The target, a carrier domain-containing protein from Thalassobaculum: MSAERFETVCAVVAETLDVDRAEIDADTCSATLPLWDSLAHLMIINAVEKRFDIVLPRRDAYTVRNVGELAGLVDRQLATGA

The starting antibody Fv, numbered sequentially along each chain: VH: EVQLVESGGGLVQPGGSLRLSCAASGFTFNDYPMSWVRQAPGKGLEWVSLIGENGAITYYADSVKGRFTISRDNSKNTLYLQMNSLRAEDTAVYYCARGTVGPPGLELDVWGQGTLVTVSS VL: DIQMTQSPSSLSASVGDRVTITCQASQDDDGFLNWYQQKPGKAPKLLIYDTTNLETGVPSRFSGSGSGTDFTFTISSLQPEDIATYYCQQLDVDTITFGQGTKVEIK

The two are predicted to dock like this:
């Protein structure tokens, strides 16, 4: 997974939540950032799909536990969708 | 005991406004997304609106967008639905419902008794 | 938007009968499907979440199955207290969508 792809995922999350990019790292999740609630999760998935022009497997997308896992899922989807 | 109690229903003229409240007790209200679901007399369930745990993010069915506003006051353990520009087709029992915690967290596991809204001239 | 179609819209069965209700989604989006029971004059109650999982306190005669666009709800041995309307519901990224309901009555 490229640093550029990871950075893009973090930027999308920060933009969607309207928070500083500095608040987002691989371990960021609903427990560490209260703005990341159940509906924010759905909005983040939608925003990531639009940014990368992909469709994530919904069960996997809904169950990711942090930004790192989300980025991993994006990377796997881009690799298989080539 | 986990409870949701709706109030604020009543008779209103078309074009009018009404505000529904849902009082929550017996659980940590801030941990749960919340929803309004309605049921017209003799009809099935229709989802109306969702609100996230912190209240910042909301979503609406197309039939109510621009007319209804969901909100919550976590300090008062209360969910609200402001209904404006009411129409006859908005006549229904309105249920308050709690989503579950966890992925996806939006199955509705606790429901109130409902409050009747009648929109009639 | 996903549309959910239940079959049948109503049925009558005897106590002890196996009852089967189907729910068909208009498209497969790898979503989550839930089942609710609504007894006459009462609020709905969640019975089954994510296709197969029984909510706490739900009797084992209730079960769910299915995948893709086709889902099934089964009451293995119908009891008098199971008179209700049953709804399937799917979470879509855009909406929560209920089926139109299936009314179950005792003969």

The site spans a target loop, Pro34 to Asp37, the helix that follows it, and a helical patch around Arg58, Arg59 and Tyr62. At the outset, heavy-chain Glu53 and Asn54 hydrogen-bond to the loop and to Ser38, while heavy-chain Leu50, Ile57 and Leu106 gather around target Leu39. Light-chain Asp30 and Asp50 form salt bridges with target Arg59. All structures and binding changes here are computed, and none has been checked by experiment.

## Variant 1

Heavy-chain Pro33 to Gly with Leu106 to Arg is predicted to weaken binding. Leu106 in CDR-H3 rests against target Leu39, whereas the arginine only grazes Leu42, and Gly33 loses the proline's faint contact with target Ser38. A charge probably suits this hydrophobic surface poorly, though a loosened CDR-H1 could also contribute.

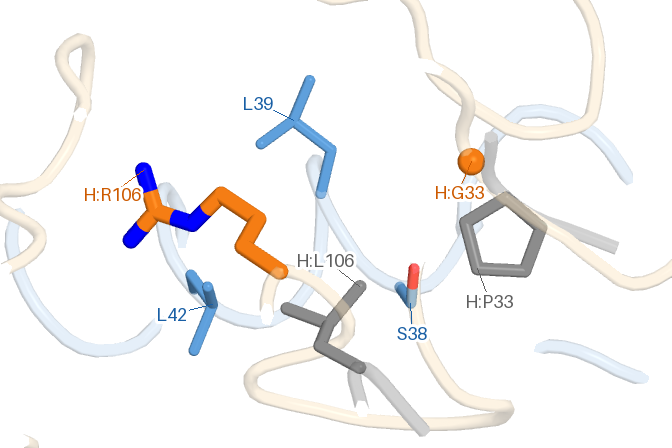
Heavy-chain Leu106 to Arg and Pro33 to Gly near target Ser38, Leu39 and Leu42, with old side chains gray, new ones orange and target residues blue. These views use one predicted model apiece and draw its polar contacts as dashes; the description keeps to bonds found in a majority of the models.

## Variant 2

With heavy-chain Ile57 to Leu and Val101 to Ile, the antibody is predicted to bind more tightly. Leu57 covers the same target residues as before: Leu39, Ala40 and Met43. Ile101, one carbon larger, reaches target Ser38 where valine made no lasting contact. Better filling of the interface is plausible, but neither edit is tested alone. Both enter the parent sequence.

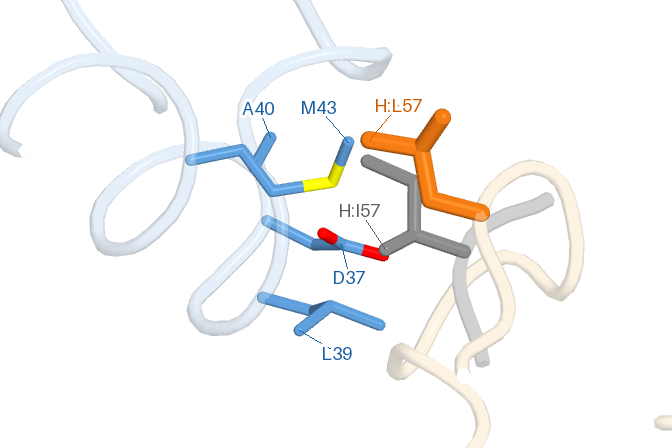
Heavy-chain Ile57 to Leu beside target Leu39, Ala40 and Met43.

## Variant 3

Light-chain Asp92 to Ala is predicted to be harmless, with no gain either. This CDR-L3 aspartate only brushes target Leu42 and the alanine makes no stable contact, so the carboxylate seems to contribute little. The parent sequence keeps Asp92.

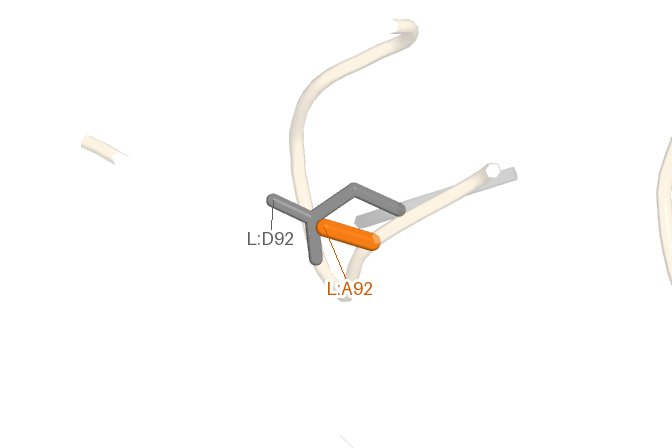
Light-chain Asp92 to Ala, with no target residue close enough to draw.

## Variant 4

The pairing of heavy-chain Gly52 to Thr and light-chain Asp30 to Arg is predicted to bind much more weakly. Thr52 presses against target Asp37 and Leu39, which glycine hardly reaches, and Arg30 forms a salt bridge with target Glu49. But the antibody shifts, and heavy-chain Glu53 loses its hydrogen bond to the target Ser38 backbone. The new contacts appear to come at the expense of the original fit.

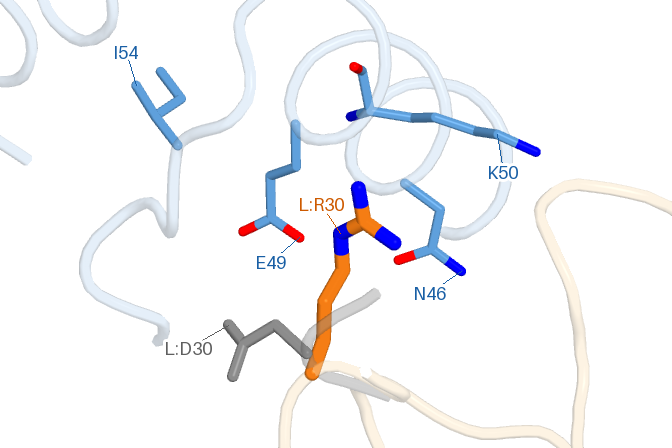
Light-chain Asp30 to Arg near target Asn46, Glu49 and Lys50, with the old binder laid onto the new pose.

## Variant 5

Heavy-chain Asn54 to Ser leaves predicted binding about the same. Serine keeps the hydrogen bonds to target Asp37 but gives up those to the backbone of Pro34 and Leu35, suggesting that these are dispensable. Asn54 stays.

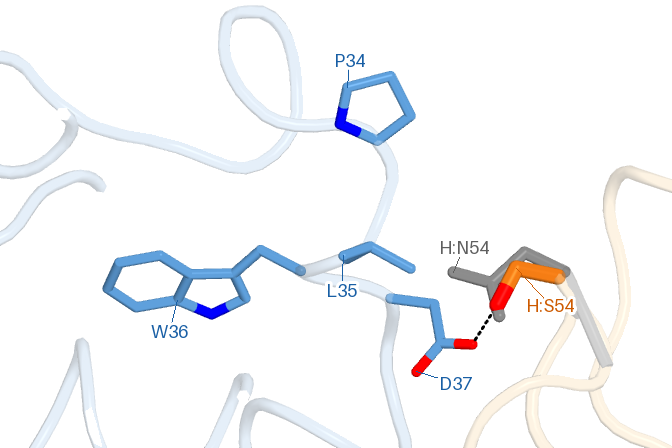
Heavy-chain Asn54 to Ser against the target loop from Pro34 to Asp37.

## Variant 6

Heavy-chain Glu53 to Val, light-chain Asp29 to Phe and light-chain Val93 to Ile are together predicted to be harmful. Valine cannot reproduce the glutamate's hydrogen bonds to target Ser38, and neighbouring Asn54 loses its bonds to Asp37. Ile93 still touches target Asn46 but drops a backbone hydrogen bond, and Phe29 finds no partner. The lost polar contacts are a likely cause, though the edits cannot be separated.

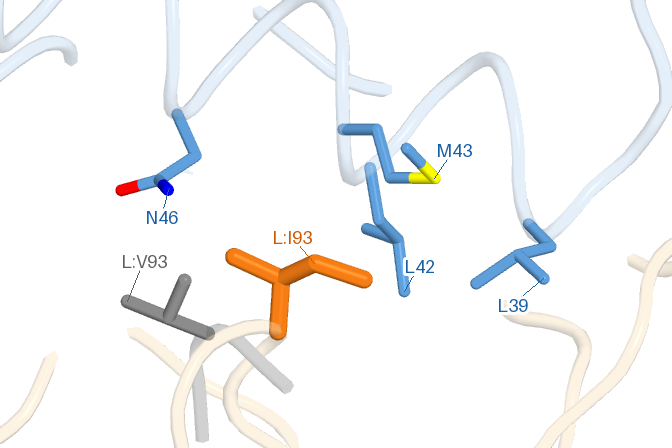
Light-chain Val93 to Ile near target Leu42, Met43 and Asn46.

## Variant 7

On its own, heavy-chain Glu53 to Trp is predicted to weaken binding sharply. Tryptophan lies against target Pro34 and Asp37 and bonds to the Pro34 backbone, but the Ser38 contacts vanish, along with heavy-chain Asn54's bonds to Pro34 and Asp37. Glutamate therefore seems worth keeping despite the like charge of nearby Asp37. Ser38 starts a helix, where exposed backbone NH groups typically welcome a carboxylate.

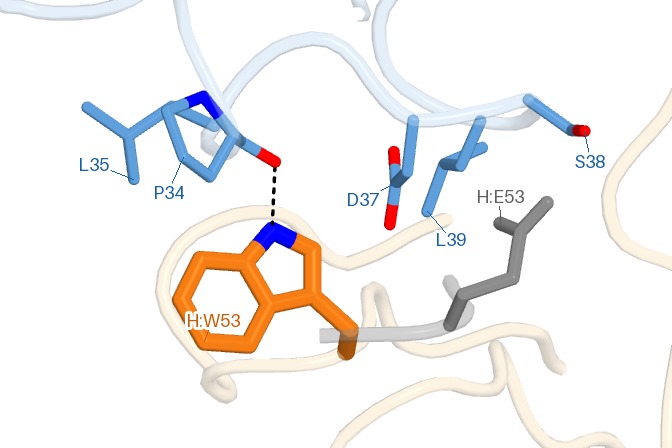
Heavy-chain Glu53 to Trp among target Pro34, Asp37 and Ser38.

## Variant 8

Weaker binding is predicted for heavy-chain Glu53 to Leu combined with light-chain Asp29 to Thr and Val93 to Phe. Phe93 extends its reach to target Ala47, while Thr29 has no stable contact. The pose moves, and Leu53 leaves target Ser38 without the glutamate's hydrogen bonds. That loss is shared with the valine and tryptophan variants, which strengthens the case that it matters.

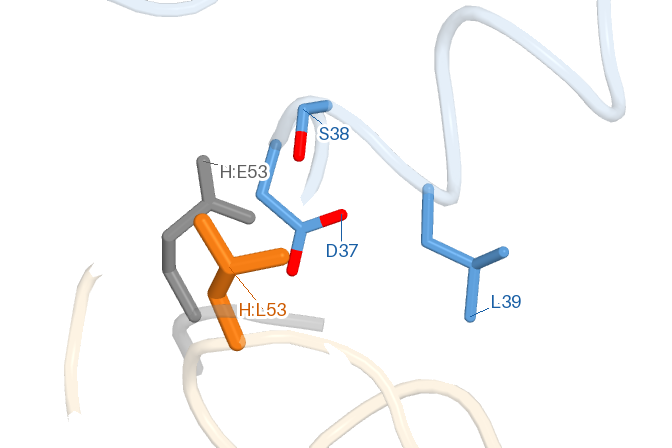
Heavy-chain Glu53 to Leu beside target Asp37, Ser38 and Leu39.

## Variant 9

Heavy-chain Pro33 to His plus Pro104 to Met is predicted to be very harmful. Both positions remain marginal, with His33 near target Ser38 and Met104 skimming Tyr62 instead of Arg59. Elsewhere, heavy-chain Asn54 loosens from target Asp37 and Pro103 leaves Thr63. These changes hardly explain so large a drop; altered loop shapes may be involved.

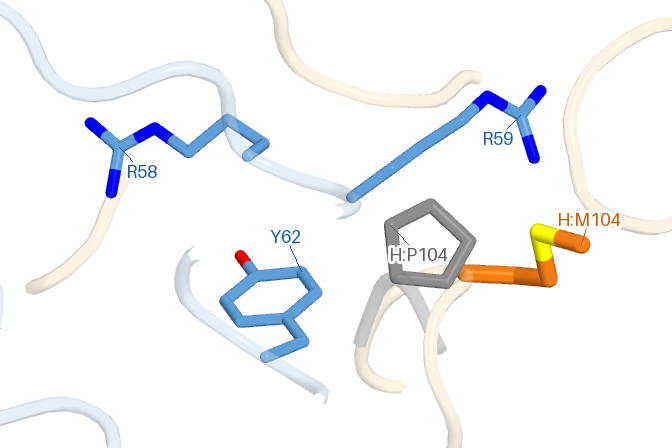
Heavy-chain Pro104 to Met near target Arg58, Arg59 and Tyr62.

## Variant 10

The variant carrying heavy-chain Ala56 to Ser and light-chain Asp30 to Gly is predicted to bind more weakly. Ser56, like alanine, scarcely meets target Leu35, and Gly30 bonds to target Arg58 through its own backbone. The pose shifts and heavy-chain Leu57 comes away from target Leu39 and Met43. That lost packing may be the cost, but which edit causes it is unclear.

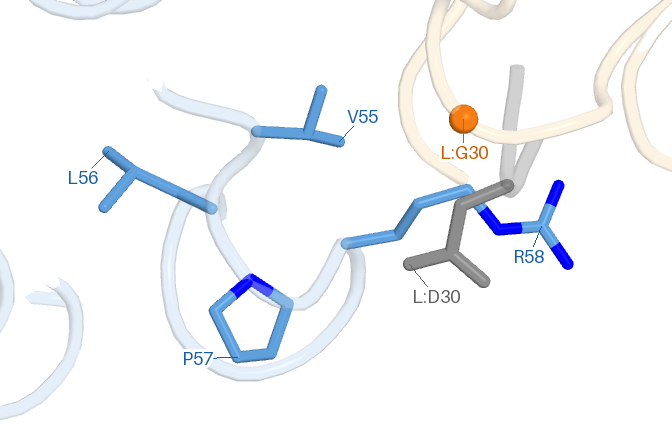
Light-chain Asp30 to Gly beside target Val55 to Arg58.

## Variant 11

Heavy-chain Gly52 to Arg with light-chain Asp29 to Glu is predicted to bind far more weakly. The complex cannot be modelled reliably, so there are no new contacts to read. Gly52 sits just off target Asp37 and Leu39, and an arginine there looks more disruptive than a slightly longer acid near target Arg58.

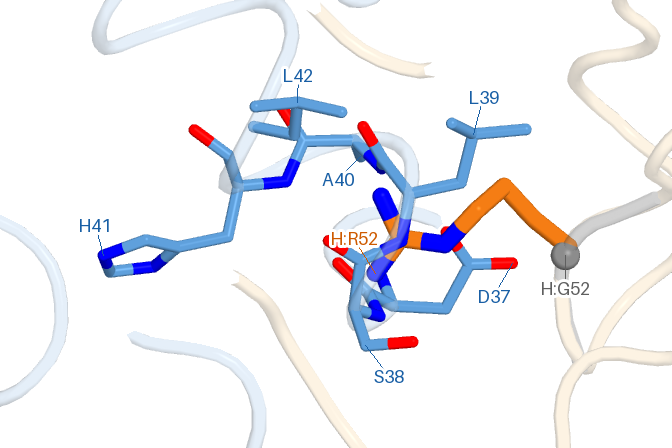
Heavy-chain Gly52 to Arg near target Asp37 to Leu42, with the variant laid onto the earlier pose.

## Variant 12

Heavy-chain Ile51 to Arg is predicted to make little difference. Isoleucine is only fleetingly near target Leu39, and arginine makes no lasting contact, so this side chain probably points away from the interface. Heavy-chain Asn54 loses some contacts, perhaps offset by a new Gly55 backbone bond to target Asp37. The edit is not kept.

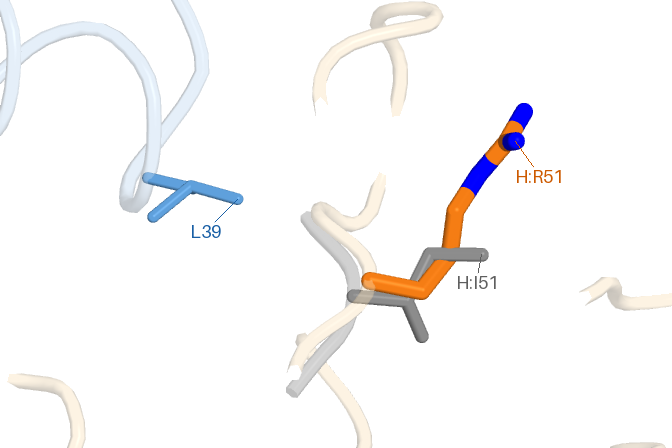
Heavy-chain Ile51 to Arg near target Leu39.

## Variant 13

Heavy-chain Thr58 to Ala is predicted to be helpful. Threonine grazes target Leu39, alanine grazes both Leu39 and Met43, and across the interface light-chain Phe32 gains contact with target Arg58. The contacts offer no clear explanation, though CDR-H2 may settle slightly differently. Ala58 joins the parent sequence.

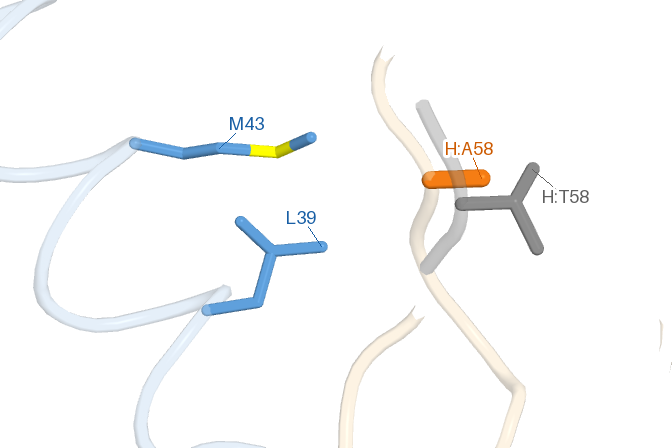
Heavy-chain Thr58 to Ala near target Leu39 and Met43.

## Variant 14

For heavy-chain Gly52 to Ala alone, the prediction is much weaker binding. One added methyl group beside target Asp37 and Leu39 leaves no trustworthy docking arrangement. The position may lack room, or CDR-H2 may need a backbone conformation that only glycine adopts easily. Either would also fit the threonine and arginine results.

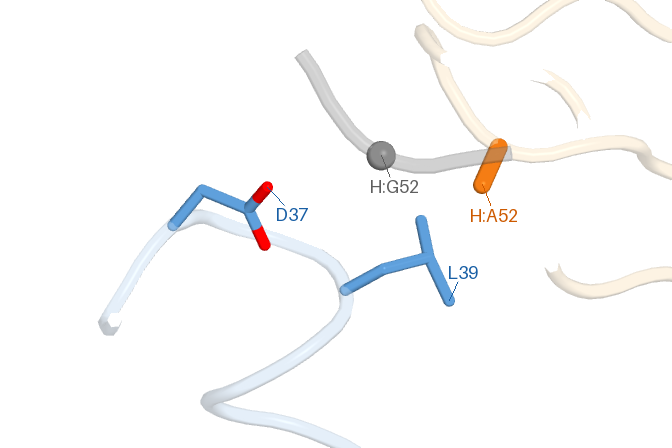
Heavy-chain Gly52 to Ala beside target Asp37 and Leu39.

## Variant 15

Together, heavy-chain Pro103 to Phe, heavy-chain Pro104 to Gly and light-chain Asp30 to Gly are predicted to tighten binding. Pro103 touches target Tyr62 and Thr63, whereas Phe103 lies against Arg58, Arg59 and Tyr62, good stacking partners for an aromatic ring. The glycines make little or no contact but may give it freedom and space. Light-chain Asp29 gains a backbone bond to target Arg58, while light-chain Asp50 loses its Arg59 salt bridge.

No edit is isolated, and Gly30 also appears in the less favorable variant 10, so the gain belongs to the set. All three are carried forward.

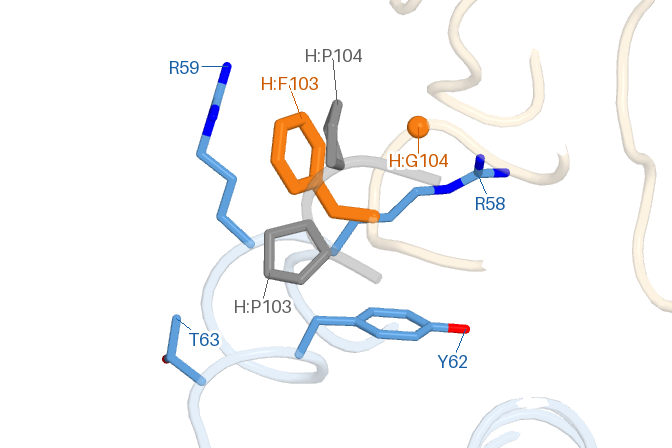
Heavy-chain Pro103 to Phe and Pro104 to Gly against target Arg58, Arg59, Tyr62 and Thr63.

## Variant 16

Light-chain Asp94 to Gln is predicted to be strongly harmful. The aspartate only skirts target Asn46, while the longer glutamine reaches Met43. Heavy-chain Leu57 then loses Met43, and heavy-chain Tyr59 loses both its contact with target Leu42 and its hydrogen bond to Asn46. Glutamine seems to intrude on a surface the heavy chain already covers well.

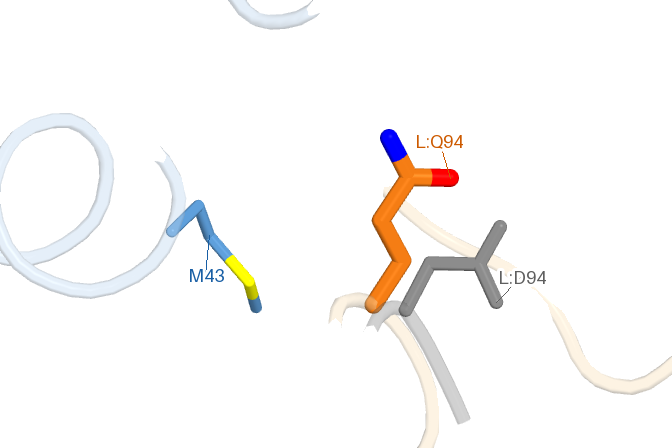
Light-chain Asp94 to Gln beside target Met43, with the old binder laid onto the new pose.

## Variant 17

Heavy-chain Gly52 to Glu with light-chain Gly30 to Ala is predicted to bind much more weakly. Again no dependable pose emerges. Glutamate would bring bulk and a like charge next to target Asp37, and since even alanine is poorly tolerated there, position 52 is the likelier cause.

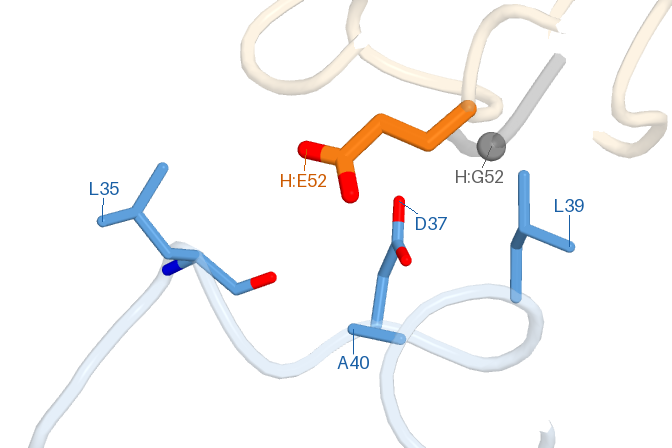
Heavy-chain Gly52 to Glu near target Leu35, Asp37 and Leu39.

## The final design

The best design overall is variant 15: VH: EVQLVESGGGLVQPGGSLRLSCAASGFTFNDYPMSWVRQAPGKGLEWVSLIGENGALAYYADSVKGRFTISRDNSKNTLYLQMNSLRAEDTAVYYCARGTIGFGGLELDVWGQGTLVTVSS VL: DIQMTQSPSSLSASVGDRVTITCQASQDDGGFLNWYQQKPGKAPKLLIYDTTNLETGVPSRFSGSGSGTDFTFTISSLQPEDIATYYCQQLDVDTITFGQGTKVEIK

It carries heavy-chain Leu57, Ala58, Ile101, Phe103 and Gly104 and light-chain Gly30. It is predicted to bind far more tightly than the start, through a confidently modelled interface.

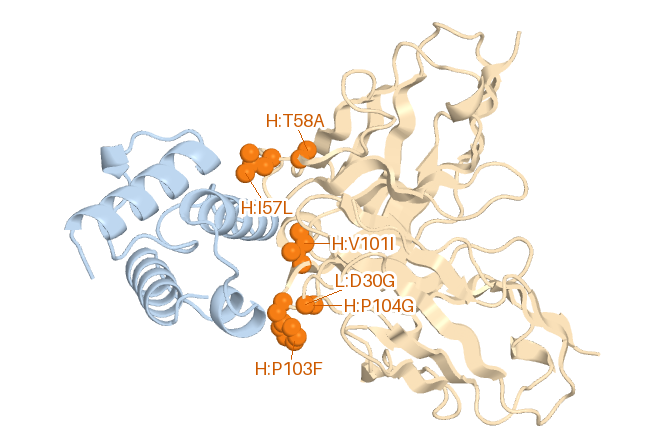
The final complex, with the target pale blue, the binder pale orange and side chains that differ from the start as orange spheres.

At target Asp37 and Ser38, the predictions favor a close polar fit: glycine at heavy-chain 52, glutamate at 53, and a small hydrogen-bonding residue, asparagine or serine, at 54. Along target Leu39, Leu42 and Met43 they favor hydrophobic cover from heavy-chain Leu50, Leu57, Tyr59 and Ile101 and light-chain Leu91, with heavy-chain Tyr59 and the light-chain Val93 backbone bonding to Asn46. At target Arg58, Arg59 and Tyr62 they favor an aromatic ring at heavy-chain 103, in the company of the two new glycines, with light-chain Asp29 pairing with Arg58.

They disfavor every side chain tried at heavy-chain 52, hydrophobic replacements for heavy-chain Glu53, and glutamine at light-chain 94. A new contact is no advantage in these models if it displaces the ones already holding the antibody in place.